The site on this DUF5666 domain-containing protein posed a mixed chemical problem. Its strands and adjoining loops placed nonpolar side chains beside an acidic group and exposed backbone, so a binder had to cover the greasy surface while finding partners for the polar atoms it shielded from water. The binder was a nanobody (VHH).

Target sequence: MTNTDKWEKVEMAPTWDFEESSEMIGTFIITEDKVGPNESKMHTFDVEGSIFGVWGNTVLDDRLKQVQPGDKAKIVYVGLEKSEKSGREYKNFEVYRSKKIGKSDES

Starting nanobody: QVQLQESGGGLVQPGGSLRLSCAASGFTSSLYIFGWFRQAPGKEREFVAASVTISGSTNYADSVKGRFTISTDNAKNTVYLQMNSLNSGDTAVYYCAARRLLWGRLSDENGYDYWGQGTQVTVSS

Predicted complex (target, then binder):
Amino acid sequence: MTNTDKWEKVEMAPTWDFEESSEMIGTFIITEDKVGPNESKMHTFDVEGSIFGVWGNTVLDDRLKQVQPGDKAKIVYVGLEKSEKSGREYKNFEVYRSKKIGKSDES
Amino acid sequence: QVQLQESGGGLVQPGGSLRLSCAASGFTSSLYIFGWFRQAPGKEREFVAASVTISGSTNYADSVKGRFTISTDNAKNTVYLQMNSLNSGDTAVYYCAARRLLWGRLSDENGYDYWGQGTQVTVSS
């Protein structure tokens, strides 16, 4: 049986499951602000031809400031940590950007 | 309102090159992804290439990687497909398509909401 239909539930865009895979490598597309109770950002990536979202938090949003649309980036979930100021748990991440060597190619 | 119109198809010899154009109009957002698909006679329509407009990132089917290049000219609202090293397997009707920036596989034609009428490319010796 071959079912090649794409089925999409009418809801929010799927996000990368860092519990299933702690490392995501993809090309950064855009950050969108979410108007919701939490005002969280959504960072959207192209992962080998599939579009995934990554929910932001204070740490991840800050680290992604150095990543421009079109950059290849790696996001690694390193674990839950506790804020010394608020006592709340937050997800901590490391972000790496693919370094280009030399000058850019012609446009 | 939203319209896509392909042009630039034709007859070309094996090893030759051809550049397809897709004029896009009626789009009010930069959050669209543009793609090229093709359909040979008797075959299902297949993915060729996609370009995410806002980031400039591109994706290609394995069968065209290294030979075809998708690009955009934002000033002219035009999407291009440069096709080099053409062979008979590239003979098809080529369609320009557009989708919103939503989750999913860029190669899935069901994700594309807007389609052009198609332009014929024929590669024959």

All structures and binding changes came from computational modelling of the interface, not from measurement. Residues are numbered sequentially along each chain, not by an antibody scheme. Each candidate was compared with the template, the best design up to that point.

In the starting model, the nanobody's CDR2 loop rested Val52 on target Ile29, Ile54 on target Ile30, Ser55 on target Ile29 and Pro69, and Ser57 on target Thr27. Its Asn59 hydrogen-bonded to target Asp46 and the backbone of target Gly49. In CDR3, Leu101 met target Ile29 and Trp103 met target Ala13 and Pro14, while Gly104 and Leu106 formed backbone hydrogen bonds with target Ile51 and Gly49, respectively.

## Candidate 1

S55Q/N59Q was predicted to bind worse than the starting design. Longer side chains may have fitted poorly beside target Ile29 and Pro69 or misplaced the amide that bonded to target Asp46 and Gly49. The complex could not be modelled reliably, and the two effects were not separable.

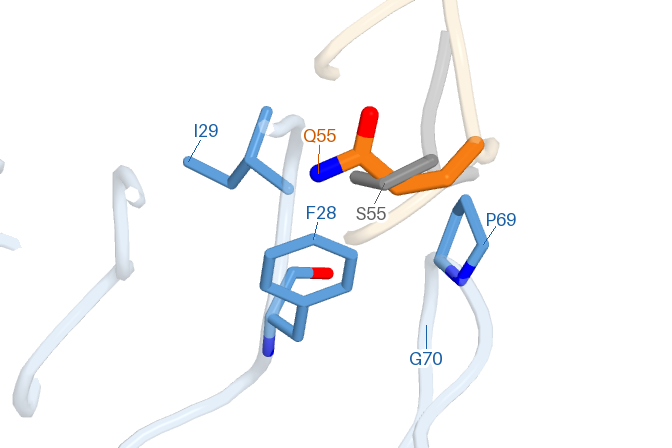
S55Q overlaid on the template's pose, with the old side chain gray, the new one orange and target residues, including Ile29 and Pro69, blue. The close-ups each come from a single predicted structure, whose polar contacts are dashed; some don't hold up in repeat predictions, and the text doesn't count them.

## Candidate 2

With L106Y, computed binding went down. Binder Leu106 had lain against target Gly49 and Ile51, but tyrosine gave no dependable binding geometry on this template, leaving the cause unclear.

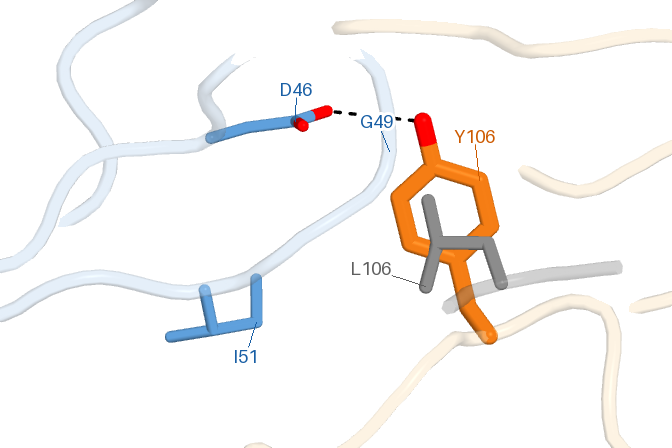
L106Y beside target Asp46, Gly49 and Ile51.

## Candidate 3

The calculation disfavored S55L/D108Q. The first mutation added bulk near target Ile29 and Pro69, and the second removed a charge that had no stable target contact. Crowding was plausible, but the candidate's placement was uncertain and either mutation could have been responsible.

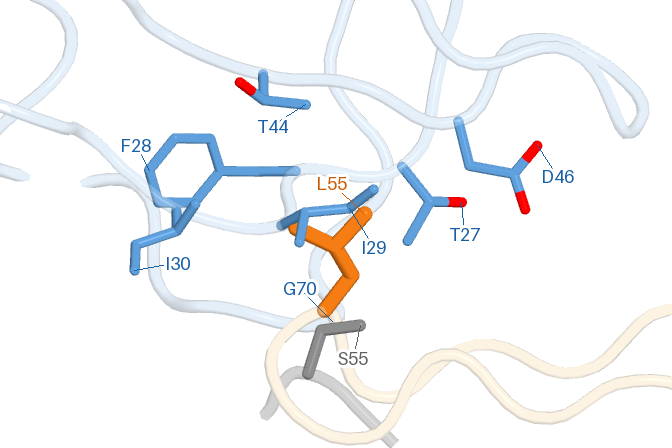
S55L overlaid on the template's pose, near target Phe28, Ile29 and Ile30.

## Candidate 4

I54T lowered computed binding. Binder Ile54 had made a nonpolar contact with target Ile30, which the smaller, more polar threonine may have served less well. No trustworthy structure emerged to confirm this.

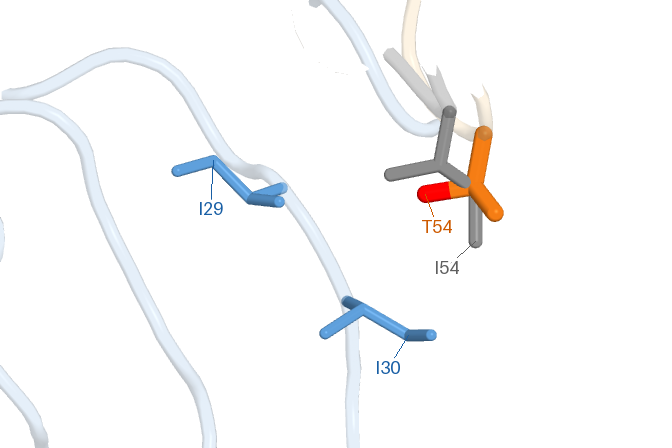
I54T with target Ile29 and Ile30.

## Candidate 5

L106D was predicted to bind worse, and its interface remained unresolved. A carboxylate in place of leucine would probably be a poor partner for target Ile51 and might be repelled by target Asp46.

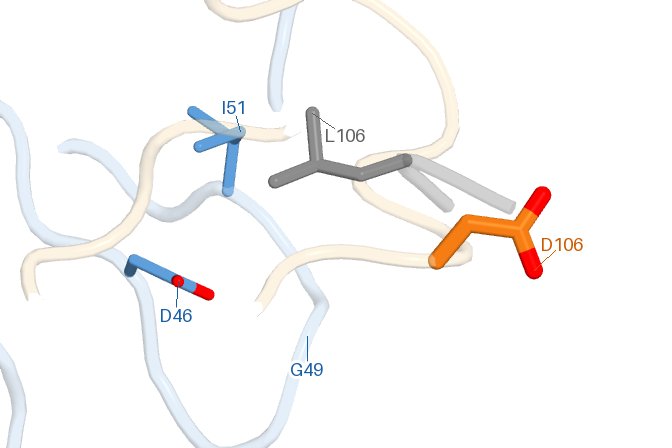
L106D near target Asp46, Gly49 and Ile51.

## Candidate 6

N59D was disfavored, so the starting design remained the template. Binder Asn59 had hydrogen-bonded to target Asp46 and Gly49, whereas aspartate lacks a side-chain donor and would set one acid against another. This was a chemical inference, since the model did not settle on a placement.

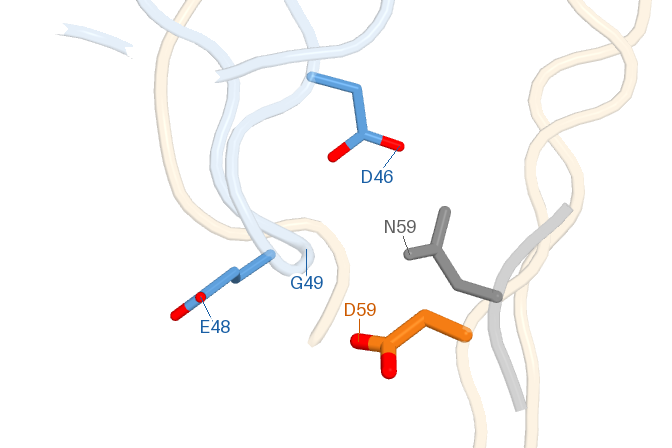
N59D with target Asp46, Glu48 and Gly49.

## Candidate 7

W103L was predicted to bind far better and became the template. Leucine kept the tryptophan's contacts with target Ala13 and Pro14 and also reached target Ile51, Phe52 and Gly53. The smaller, branched side chain apparently settled between loop and strand where the broad indole ring could not.

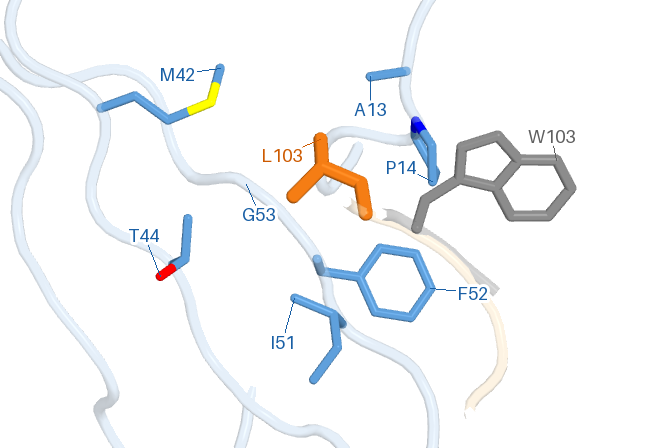
W103L among target Ala13, Pro14, Ile51, Phe52 and Gly53.

## Candidate 8

S55Y/G104S sent computed binding sharply down, and no credible complex was obtained. Tyrosine may have crowded target Ile29 and Pro69, while serine added a side chain where the binder backbone bonded to target Ile51. This candidate did not separate their effects.

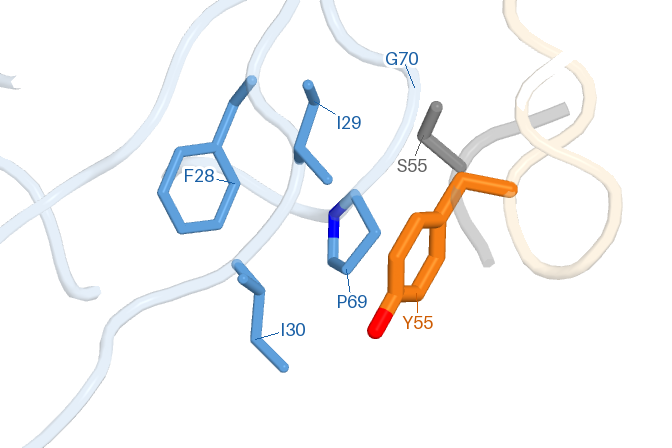
S55Y overlaid on the template's pose, near target Ile29, Ile30 and Pro69.

## Candidate 9

S55A was favored by the calculation and carried forward. Alanine stayed against target Ile29 but lost the serine's contact with target Pro69, and binder Ile54 eased away from target Ile30. These losses did not explain the gain, although a methyl group may be cheaper than a hydroxyl to bury beside isoleucine.

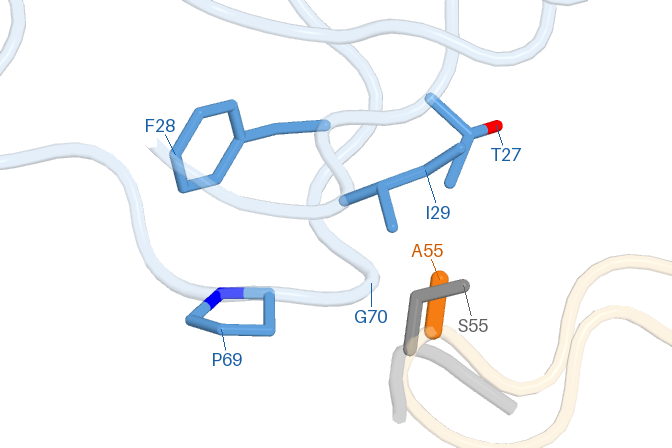
S55A beside target Phe28, Ile29 and Pro69.

## Candidate 10

G104S alone was predicted to bind worse. The backbone hydrogen bond to target Ile51 survived, and binder Leu101 gained a contact with target Thr44, so the contacts offered no explanation. Glycine may have allowed a backbone shape or close approach that a side chain made costly.

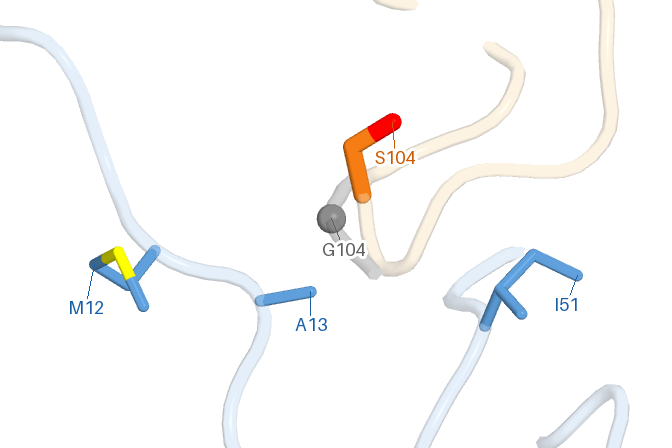
G104S with target Met12, Ala13 and Ile51.

## Candidate 11

The calculation strongly disfavored I54Y/G104N. Tyrosine lay against target Ile29, Ile30 and Pro69, which isoleucine had only grazed, and asparagine retained the backbone bond to target Ile51. Binder Leu101 gained contacts with target Thr44 and Ile51, but binder Leu103 lost target Phe52. Replacing the glycine may have unsettled CDR3, although a cost from the tyrosine could not be excluded.

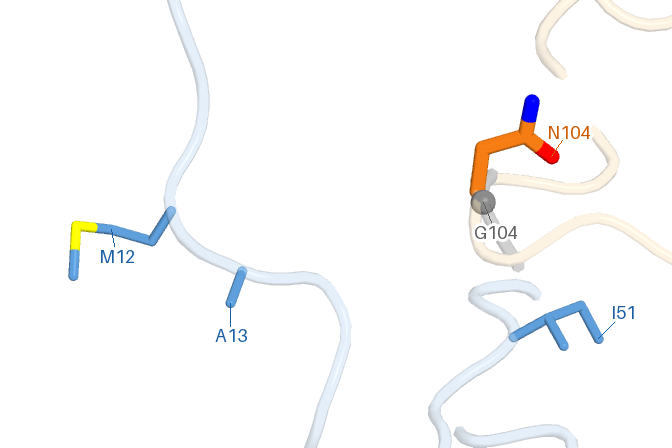
G104N with target Met12, Ala13 and Ile51.

## Candidate 12

Computed binding fell steeply with S57G. In the template, binder Ser57 rested on target Thr27 and hydrogen-bonded to target Asp46, whereas glycine held no lasting contact. Losing a hydroxyl partner for the carboxylate was the likely cost, perhaps compounded by a more flexible CDR2.

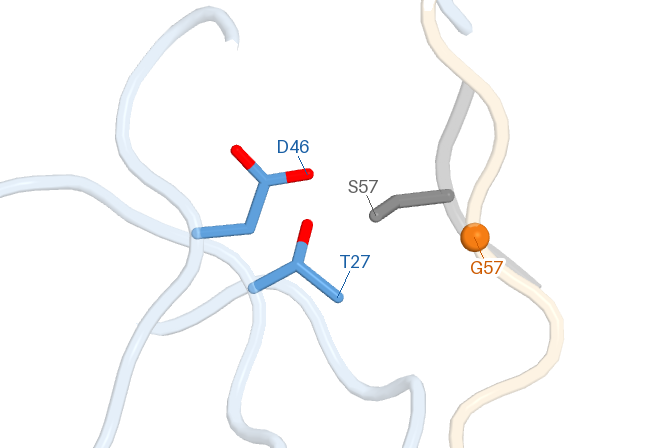
S57G beside target Thr27 and Asp46.

## Candidate 13

R99Q/L102R raised computed binding, and both mutations entered the template. Binder position 99 had no persistent target contact before or after, and position 102 only brushed target Ile51 as either residue. Elsewhere, binder Ser57 gained packing against target Asp46. The direct contacts did not account for the result, and neither mutation could be credited alone.

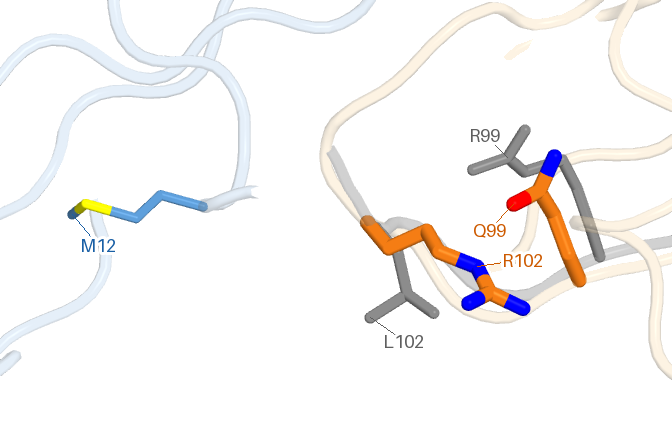
R99Q/L102R with target Met12.

## Candidate 14

L103P was predicted to bind worse. Proline still touched target Ala13 and Pro14 but gave up target Ile51, Phe52 and Gly53. Its compact ring was presumably too short to bridge loop and strand.

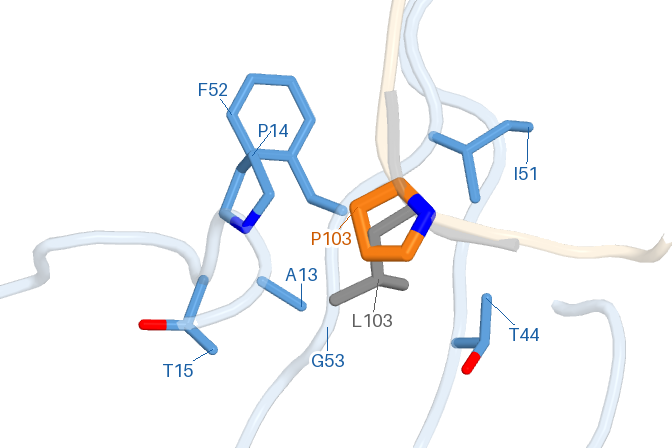
L103P among target Ala13, Pro14, Ile51, Phe52 and Gly53.

## Candidate 15

L103R left computed binding about the same, and leucine was retained. Arginine kept the leucine's contacts except target Gly53 and added a hydrogen bond to the backbone of target Pro14, but brought its positive charge near target Lys34. Its aliphatic stem probably stood in for leucine, with the polar gain and the penalties roughly cancelling.

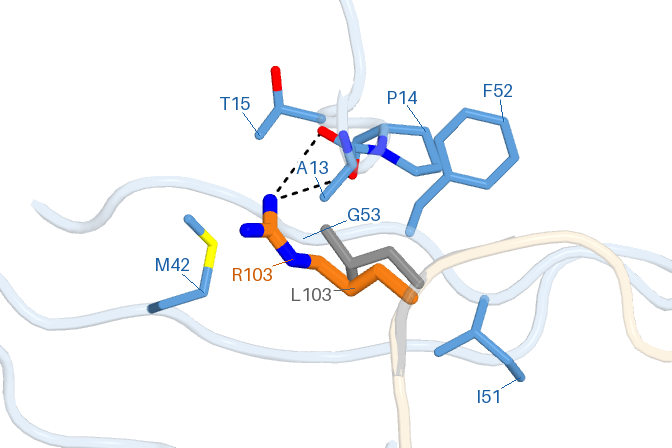
L103R among target Ala13, Pro14, Ile51 and Phe52.

## Candidate 16

L103R/L106Y was neither favored nor disfavored, and the template stood. Arginine again bonded to the backbone of target Pro14. Tyrosine preserved the backbone bond to target Gly49 and the packing on target Gly49 and Ile51, and it also touched and hydrogen-bonded to target Asp46. Because L106Y had been disfavored on the starting design, its tolerance here suggested a dependence on the rest of the interface.

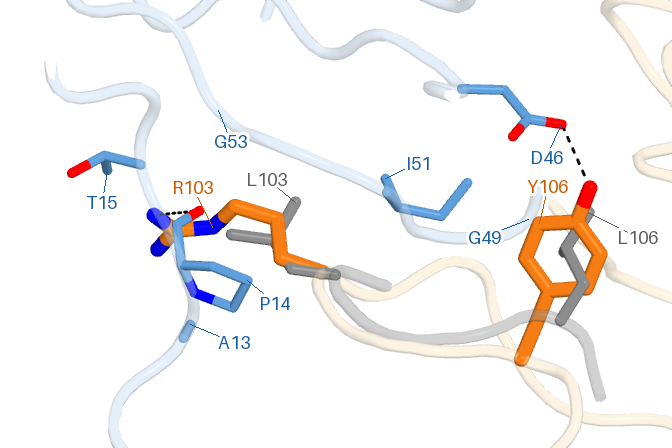
L103R/L106Y with target Pro14, Asp46, Gly49 and Ile51.

## Candidate 17

G104P was predicted to bind far worse and could not be placed reliably on the target. Binder Gly104 had paired with the backbone of target Ile51. Proline has no amide hydrogen and restricts backbone rotation, either of which could have disrupted that pairing.

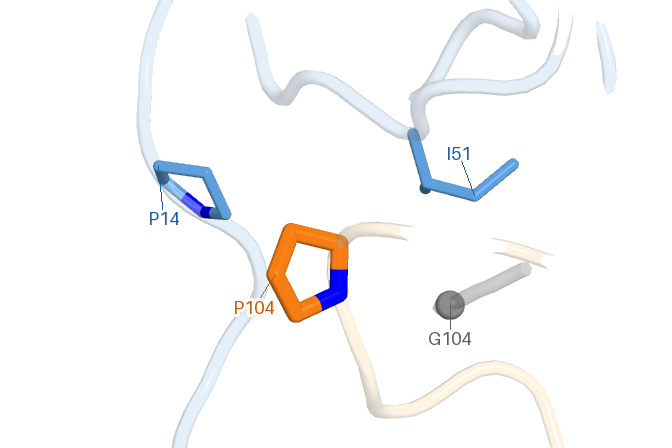
G104P near target Pro14 and Ile51.

## Final design

The best design overall was candidate 13, which carried S55A/R99Q/L102R/W103L. It was predicted to bind far better than the starting nanobody, and its interface was modelled with moderate confidence.

Final nanobody: QVQLQESGGGLVQPGGSLRLSCAASGFTSSLYIFGWFRQAPGKEREFVAASVTIAGSTNYADSVKGRFTISTDNAKNTVYLQMNSLNSGDTAVYYCAAQRLRLGRLSDENGYDYWGQGTQVTVSS

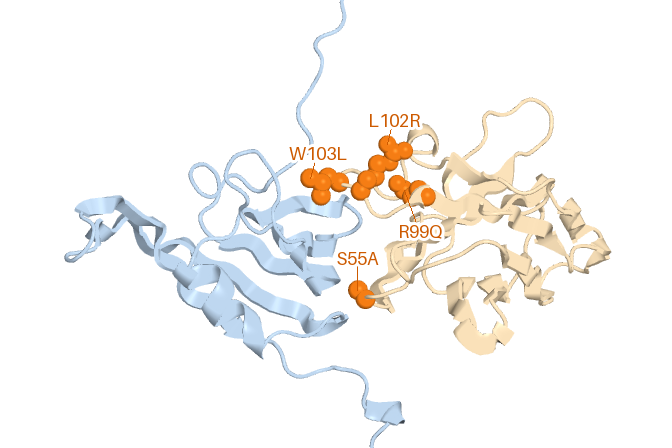
The final complex, with the target pale blue, the nanobody pale orange and the side chains of S55A/R99Q/L102R/W103L as orange spheres.

The predictions favored a CDR3 that paired its backbone with target Ile51 and Gly49 through Gly104 and Leu106. Binder position 103 did best with a flexible aliphatic stretch spanning target Ala13 and Pro14 and the target strand around Ile51. Leucine supplied this and arginine did about as well, while tryptophan and proline missed the strand.

In CDR2, the calculation preferred a small nonpolar Ala55 against target Ile29 and the hydroxyl of Ser57 beside target Asp46. Binder Val52 and Leu101 also covered target Ile29, and binder Leu31 covered target Ile30, although these positions were not varied.

The predictions argued against replacing binder Gly104, stripping the side chain from position 57, and placing threonine at 54 or aspartate at 59 or 106. Larger residues at binder position 55 were also disfavored, though only tested alongside other mutations. Added contacts alone did not ensure better computed binding, and the modelled site favored well-fitted nonpolar side chains around intact hydrogen bonds.